Biochemist: The target is the protein component of bacterial ribonuclease P, the enzyme that trims precursor tRNAs.

Its sequence is: MRFSHTKAHRILKRNEFVELAKSGRKIQNEHFIAFFCPGQHSRSRLGITVTKKVGHAVKRNRIKRIVREFFRLNRHYLSANWDIIIIAKRHIAGIASEQAYRSLQNIFDRISEYDDHQ

The starting minibinder is: QDYENVPAFKKDPETGEITEVTFEEMKEVLFRLALLRMGVKEGILSEEEFLRVTKELFEKMGFEDLAKKLGLKTVEEIEEAIRYLKEFDFEFVQ

The predicted pose of the binder on its target:
């Protein structure tokens, strides 16, 4: 038996992952890249990756924890259900958690604009 | 700056119009390939599916000629191109 994954990284089925990678929307800011598309599930889902340029494993794991926590606390902010993959860029290294949260808020605000309240 | 290392053109699949690929467009394509590659390493896609979807992406974007110029045909060649993106070195972190 293998211990393999976090739920957030592996919730996408093959077809959903392929569609996200081919046709999903891409946005980015200084710290993060996000790929996202409408999900077909009752909740928004999250995948996370952190580039090697961020630093060693402890630093990368801290960033993953920040992103997961932000998502857990803020997923209801998205009125539609989205499949989202977040990629943390090297510029995230060394910034305070508060700055990382503000940067994620910028990403989530821009995703929510695609919710089209009309 | 290495923008001049990849002088490349795309062809609109509907109109045939040829335009120059910007550095940002090239980075986006390589990011999408890196994401697909992560899917293979995670067991979401097979290697065969990776290559098929990669070809579909190139066709959709009008990047067939660019892919030939860059030598992006095999899994090994694509992985090498992804590693060349120093700013966006991609490592799956769980």
């Amino acid at each position: 038996m293998r211990f393999s994954h976090t739920k957030a990284h592996r919730i996408l089925k093959r077809n959903e992952f392929v569609e996200l990678a081919k046709s999903g929307r891409k946005i980015q800011n200084e710290h993060f890249i996000a790929f996202f598309c409408p999900g077909q599930h009752s909740r928004s889902r999250l995948g996370i990756t952190v580039t090697k340029k961020v630093g060693h494993a402890v630093k990368r794991n801290r960033i993953k924890r920040i992103v997961r926590e932000f998502f857990r606390l803020n997923r209801h902010y998205l009125s539609a259900n989205w499949d989202i993959i977040i990629i943390a860029k090297r510029h995230i290294a060394g910034i305070a958690s508060e700055q990382a949260y503000r940067s994620l808020q910028n990403i989530f605000d821009r995703i929510s604009e695609y919710d089209d309240h009309q | 700056q290495d923008y001049e290392n990849v002088p490349a053109f795309k062809k609109d699949p509907e109109t045939g119009e040829i335009t120059e690929v910007t550095f940002e467009e090239m980075k986006e394509v390589l990011f999408r390939l890196a994401l697909l590659r992560m899917g293979v390493k995670e067991g979401i896609l097979s290697e065969e599916e990776f290559l098929r979807v990669t070809k579909e992406l190139f066709e959709k974007m009008g990047f067939e000629d660019l892919a030939k110029k860059l030598g992006l045909k095999t899994v090994e060649e694509i992985e090498e191109a992804i590693r060349y993106l120093k700013e966006f070195d991609f490592e799956f972190v769980q």

Where does the binder sit?

Structural biologist: Every structure and binding outcome here is computed rather than measured. The site spans a target helix bearing Arg14, Phe17, Ala21 and Lys22, and strands bearing Lys26, Ile33, Phe35, Ile85 and Ile87. The binder meets it with two helices and some loop residues.

Biochemist: The starting design is our template. Binder Val53, in helix 2, rests against target Val18 and Lys22. How does p.Val53Met affect affinity?

Structural biologist: Predicted affinity decreases sharply. Methionine keeps target Val18 but loses Lys22, the binder shifts, and its Glu49 stops packing against target Arg14. The longer side chain probably fits poorly here.

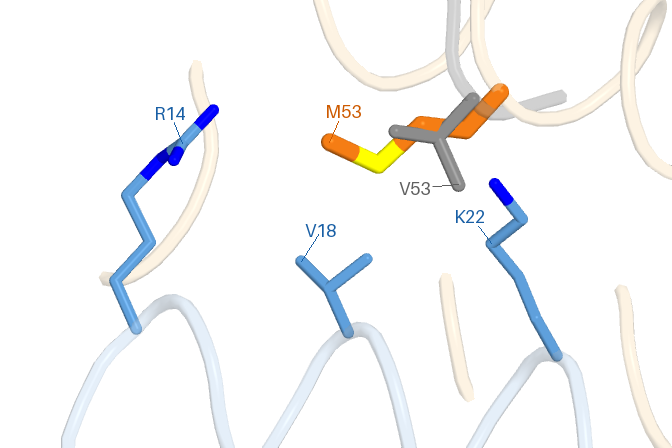
The p.Val53Met substitution beside target Arg14, Val18 and Lys22, with the old side chain gray, the new one orange and target residues blue. In every panel, a dashed line is a polar contact in that particular model; a bond that most other predictions lack is treated as absent in the text.

Biochemist: Binder Leu35, in helix 1, contacts target Phe17, Ala21, Phe35 and Ile85. Binder Glu49 forms a salt bridge with target Arg14, and binder Phe90 touches target Thr49 and Ile87. Does p.Leu35Pro + p.Glu49Ile + p.Phe90Trp make a better or worse binder?

Structural biologist: A much worse one, by prediction, with no reliable placement. Proline may disrupt the helix and isoleucine cannot form the salt bridge, but their effects are not separated.

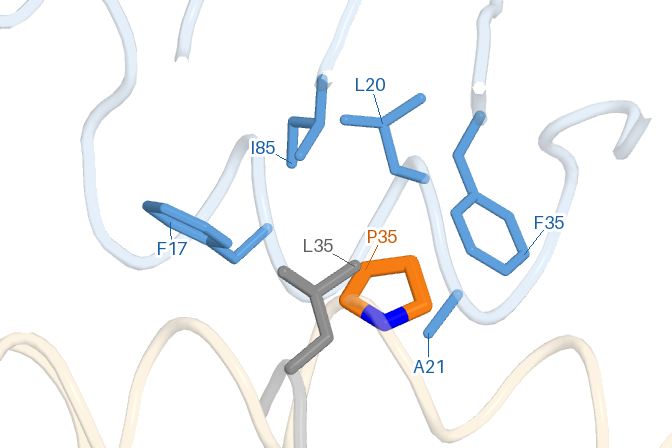
The p.Leu35Pro substitution among target Phe17, Ala21, Phe35 and Ile85.

Biochemist: Around helix 1's end, binder Met38 grazes target Thr49, binder Glu42 lacks a steady partner, and binder Leu45 contacts target Arg14. Rate p.Met38Leu + p.Glu42Met + p.Leu45Lys.

Structural biologist: Very harmful to predicted binding, most likely. The complex is too uncertain to read contacts from, though lysine near target Arg14 could bring charge repulsion.

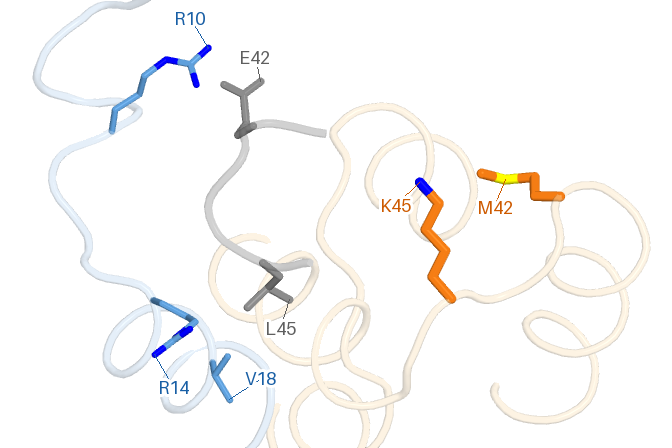
The p.Glu42Met + p.Leu45Lys substitutions overlaid on the template's pose, near target Arg10, Arg14 and Val18.

Biochemist: Binder Phe31, in helix 1, leans on target Ile33. Is the p.Phe31Tyr variant less sticky?

Structural biologist: No, it is predicted to be stickier, and becomes the template. Tyrosine lies against target Lys26 and Gln28 and hydrogen-bonds to the latter. The binder shifts, and its Arg32 loses a hydrogen bond to the target's Lys22 backbone. The added hydroxyl plausibly suits this polar edge.

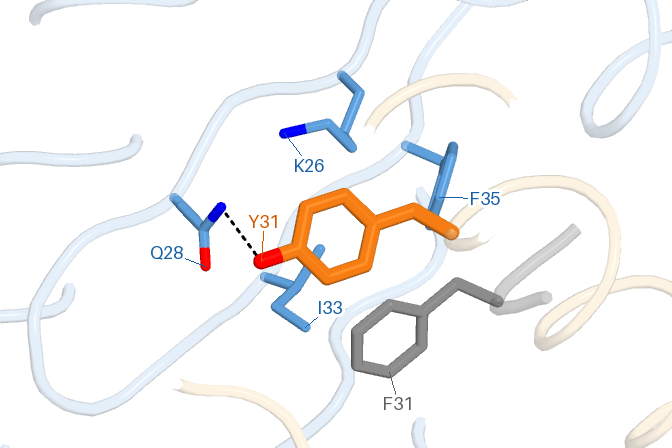
The p.Phe31Tyr substitution beside target Lys26, Gln28, Ile33 and Phe35.

Biochemist: Besides that tyrosine, take binder Lys27, with no steady contact, and Lys60, which brushes target Lys22 and Ser23. Is binding better after p.Lys27Leu + p.Tyr31Ala + p.Lys60Glu?

Structural biologist: No, modelled binding is far worse, in a different pose. The leucine reaches target Thr51 and Ile87, the alanine touches target Phe35, and the glutamate pairs with target Lys22. Losing the tyrosine may outweigh these gains, though it is not tested alone.

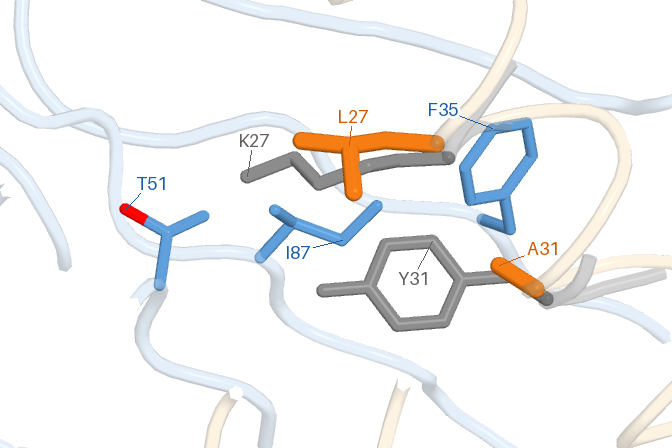
The p.Lys27Leu + p.Tyr31Ala substitutions near target Phe35, Thr51 and Ile87, with the old binder overlaid on the new pose.

Biochemist: Binder Gly43, in the loop between the helices, has no consistent target contact. Is p.Gly43Tyr better, worse or equivalent?

Structural biologist: Far worse, as computed, and no dependable pose emerges. Contacts do not explain it; perhaps the turn needs glycine's flexibility or small size.

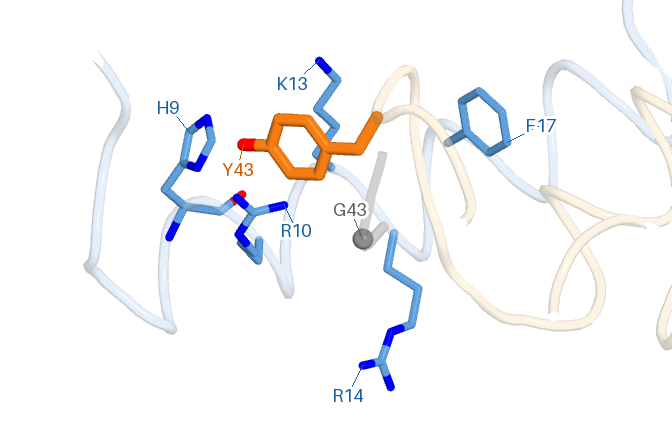
The p.Gly43Tyr substitution overlaid on the template's pose, near target His9, Arg14 and Phe17.

Biochemist: Binder Arg32, in helix 1, hydrogen-bonds to the backbone of target Ala21 and Gly24 and touches target Phe35. Evaluate the effect of p.Arg32Ile on affinity.

Structural biologist: Expected affinity falls steeply, and the binder's placement becomes uncertain. Arginine can donate hydrogen bonds to carbonyls exposed at the target helix's end, a likely anchor that isoleucine cannot supply.

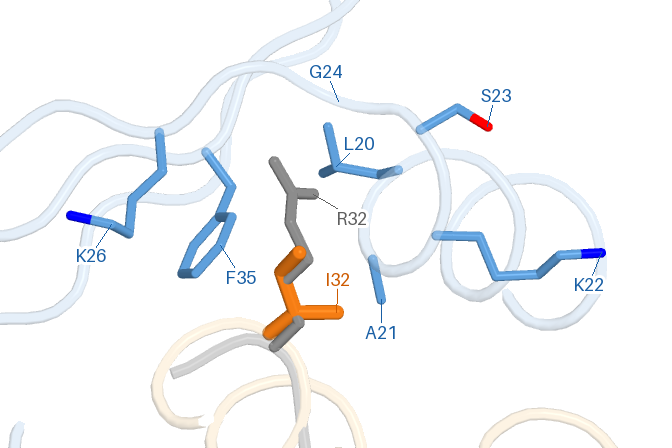
The p.Arg32Ile substitution overlaid on the template's pose, near target Ala21, Gly24 and Phe35.

Biochemist: Back to binder Leu35, against target Phe17, Ala21, Phe35 and Ile85. Does p.Leu35Phe give a better or worse binder?

Structural biologist: A better binder is predicted, and this becomes the template. The ring keeps those partners and adds target Leu20 and Ile87. Binder Met38 also gains target Ile87, and binder Ile44 gains target His9. Phenylalanine seems to fill the hydrophobic hollow between helix and sheet more completely.

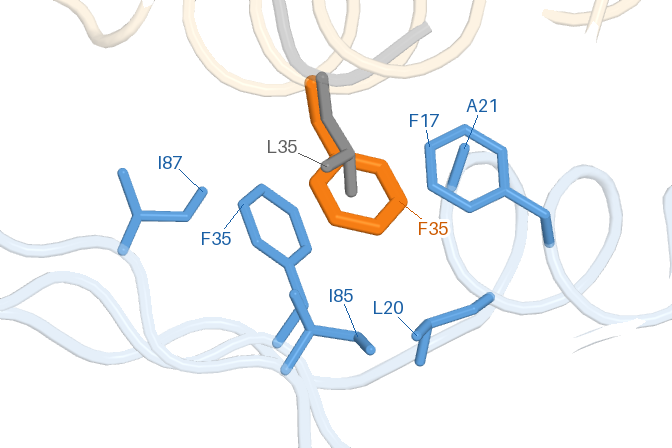
The p.Leu35Phe substitution among target Phe17, Leu20, Ala21, Phe35, Ile85 and Ile87.

Biochemist: Binder Pro7 and Glu91 sit in loops and Thr54 in helix 2, all without lasting target contacts. How do you rate p.Pro7Lys + p.Thr54Val + p.Glu91Asp?

Structural biologist: Beneficial, the predictions suggest, and all three join the template. Only the aspartate makes steady contact, against target Lys52. An acid suits that basic neighbor, but the other substitutions could act through the binder's fold, so the credit stays unassigned.

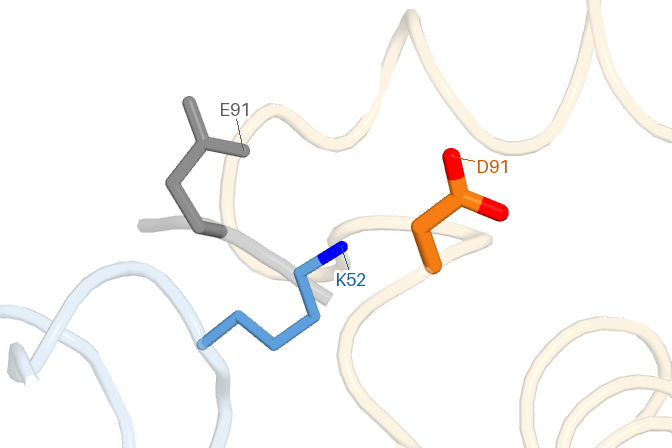
The p.Glu91Asp substitution beside target Lys52, with the old binder overlaid on the new pose.

Biochemist: In helix 2, binder Leu57 contacts target Lys22, while binder Lys60 skims target Lys22 and Ser23. Binder loop residue Glu87 salt-bridges target Lys89. Does p.Leu57Gln + p.Lys60Asn + p.Glu87Gln make it less sticky?

Structural biologist: Yes, much less sticky in the model. Binder Gln57 still touches target Lys22 and hydrogen-bonds to its backbone, but the other two new residues lack steady partners, and binder Glu28 stops packing against target Lys26. One new hydrogen bond apparently cannot compensate.

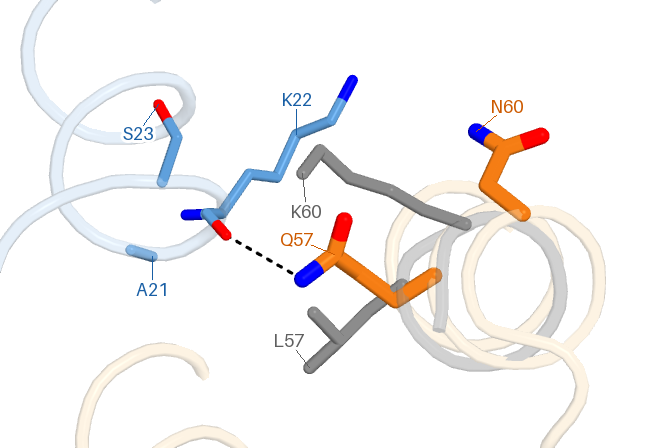
The p.Leu57Gln + p.Lys60Asn substitutions beside target Ala21, Lys22 and Ser23.

Biochemist: Binder Glu56, in helix 2, forms a salt bridge with target Lys22. Is binding better after p.Glu56Tyr, or not?

Structural biologist: It is predicted to be worse. Tyrosine lies against that lysine without pairing its charge, and binder Val53 loses contact with it. The lysine seems to prefer an acidic partner here.

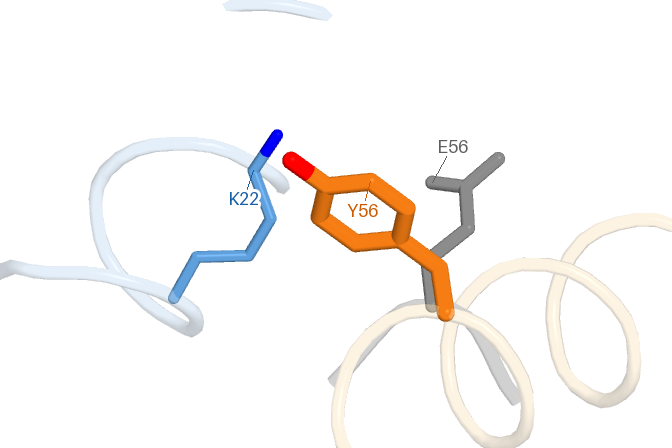
The p.Glu56Tyr substitution beside target Lys22.

Biochemist: Binder Arg32 still holds the backbone of target Ala21 and Gly24. Evaluate p.Arg32Met: better, worse or equivalent?

Structural biologist: A far worse binder, as modelled. Methionine touches target Ala21 without those hydrogen bonds. Binder Glu28 loses its packing with target Lys26, and binder Val53 and Glu56 lose their hold on target Lys22. As with isoleucine, hydrophobic bulk appears to be no replacement for arginine's polar tip.

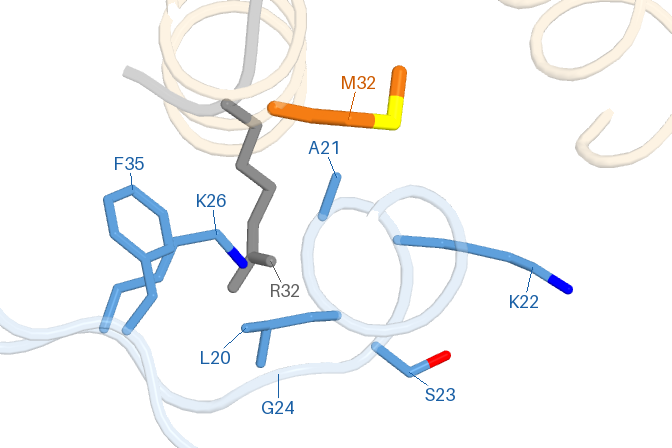
The p.Arg32Met substitution near target Ala21, Lys22, Gly24 and Lys26.

Biochemist: Binder Gly39, in helix 1, only just reaches target Phe17. What does p.Gly39Leu do to affinity?

Structural biologist: Computed affinity decreases. Yet leucine presses against target Phe17, and binder Leu45 gains target Val18, so contacts do not explain the loss. Crowding is one possibility.

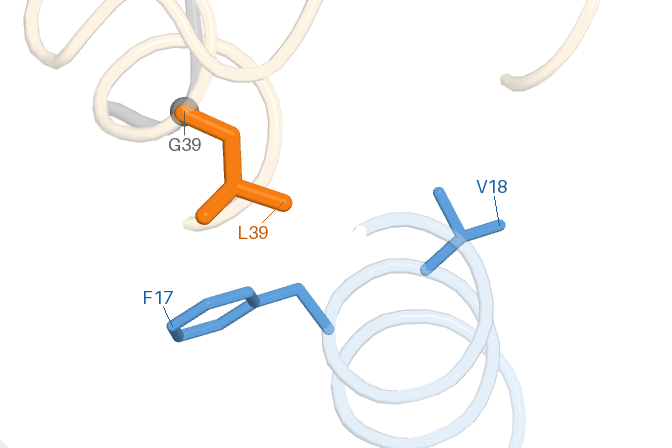
The p.Gly39Leu substitution beside target Phe17 and Val18.

Biochemist: Binder Glu28, in helix 1, salt-bridges target Lys26. In the binder's tail, Asp91 touches target Lys52, and Phe92 rests on target Thr49 and Thr51. Is p.Glu28Tyr + p.Asp91Glu + p.Phe92Asn a better or worse binder?

Structural biologist: Much worse, according to the prediction. The tyrosine finds no steady partner, and both tail residues merely graze target His91, although binder Lys60 gains a hydrogen bond to target Ser23. Losing the charge pair and the tail's packing could both contribute.

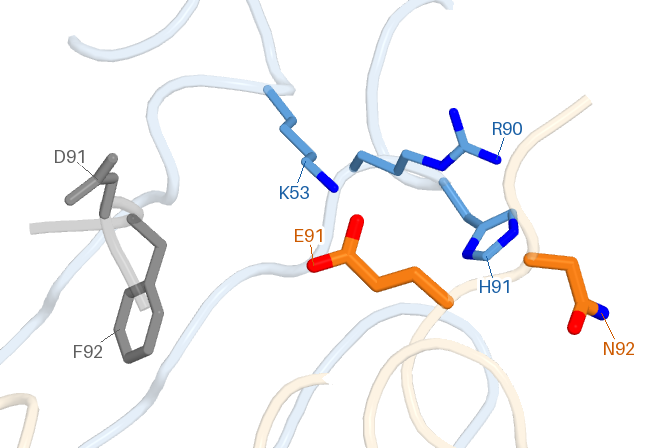
The p.Asp91Glu + p.Phe92Asn substitutions near target Lys53, Arg90 and His91, with the old binder overlaid on the new pose.

Biochemist: Binder Glu87 lies against target Lys89 in a salt bridge. Rate p.Glu87Ile.

Structural biologist: Most likely neutral for predicted binding, so the template stays. Isoleucine makes no steady contact, and binder Glu28 again stops packing against target Lys26. This bridge seems dispensable, which points toward binder positions 57 and 60 in the earlier variant containing p.Glu87Gln.

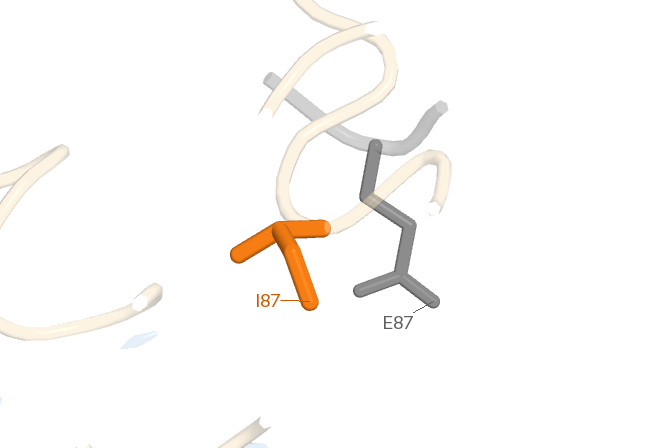
The p.Glu87Ile substitution, with the old binder overlaid on the new pose and no target residue close enough to draw.

Biochemist: Binder Phe35 now sits among target Phe17, Leu20, Ala21, Phe35 and Ile85. Binder Leu57 touches target Lys22, and binder Asp91 target Lys52. Is the p.Phe35Ser + p.Leu57Phe + p.Asp91Phe variant less sticky?

Structural biologist: Yes, it is expected to be far less sticky. Serine retains only target Phe35. Binder Phe57 keeps target Lys22, while binder Phe91 has no steady partner. Binder Arg32 gains contacts with target Lys22 and Phe35, but binder Glu56 loses its salt bridge. Emptying the hydrophobic hollow is a plausible cause, though not isolated.

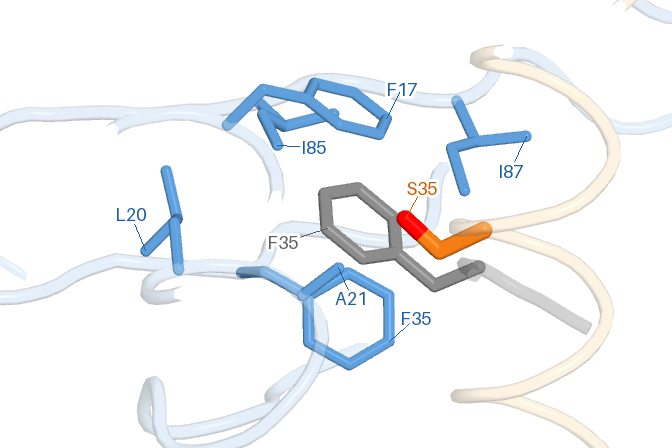
The p.Phe35Ser substitution among target Phe17, Leu20, Ala21, Phe35, Ile85 and Ile87.

Biochemist: Which design comes out best overall?

Structural biologist: The template carrying p.Pro7Lys + p.Phe31Tyr + p.Leu35Phe + p.Thr54Val + p.Glu91Asp. Its predicted binding is far better than the starting design's, and its interface is modelled with confidence.

Its sequence is: QDYENVKAFKKDPETGEITEVTFEEMKEVLYRLAFLRMGVKEGILSEEEFLRVVKELFEKMGFEDLAKKLGLKTVEEIEEAIRYLKEFDFDFVQ

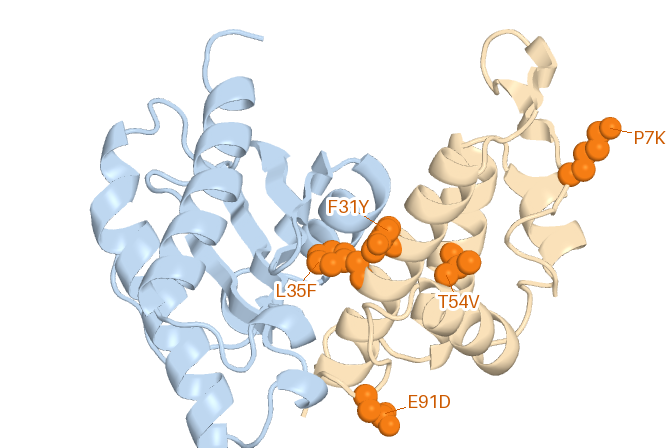
The final complex, with the target pale blue, the binder pale orange and side chains that differ from the start as orange spheres.

Biochemist: So what does this target want from a binder?

Structural biologist: The predictions favor a hydrophobic center flanked by hydrogen bonds, carried by binder helix 1. At binder position 35, phenylalanine suits the hollow around target Phe17, Leu20, Ala21, Phe35 and Ile85. Binder Tyr31 supplies a ring and a hydrogen bond to target Gln28, while binder Arg32 grips the target backbone at Ala21 and Gly24.

Around that center, the favored design sets acids against a basic rim: binder Glu28, Glu49 and Glu56 pair with target Lys26, Arg14 and Lys22 respectively, though only binder Glu56 is tested alone. Binder Val53 offers compact packing against target Val18 and Lys22, and binder Asp91 and Phe92 lay the tail against target Thr49, Thr51 and Lys52. Binder Glu87 appears optional.

The predictions argue against hydrophobic replacements for binder Arg32, an aromatic in place of Glu56, and extra bulk at binder positions 39, 43 and 53. Proline or serine at binder position 35 and alanine at 31 also look unfavorable, although that evidence comes only from combined substitutions.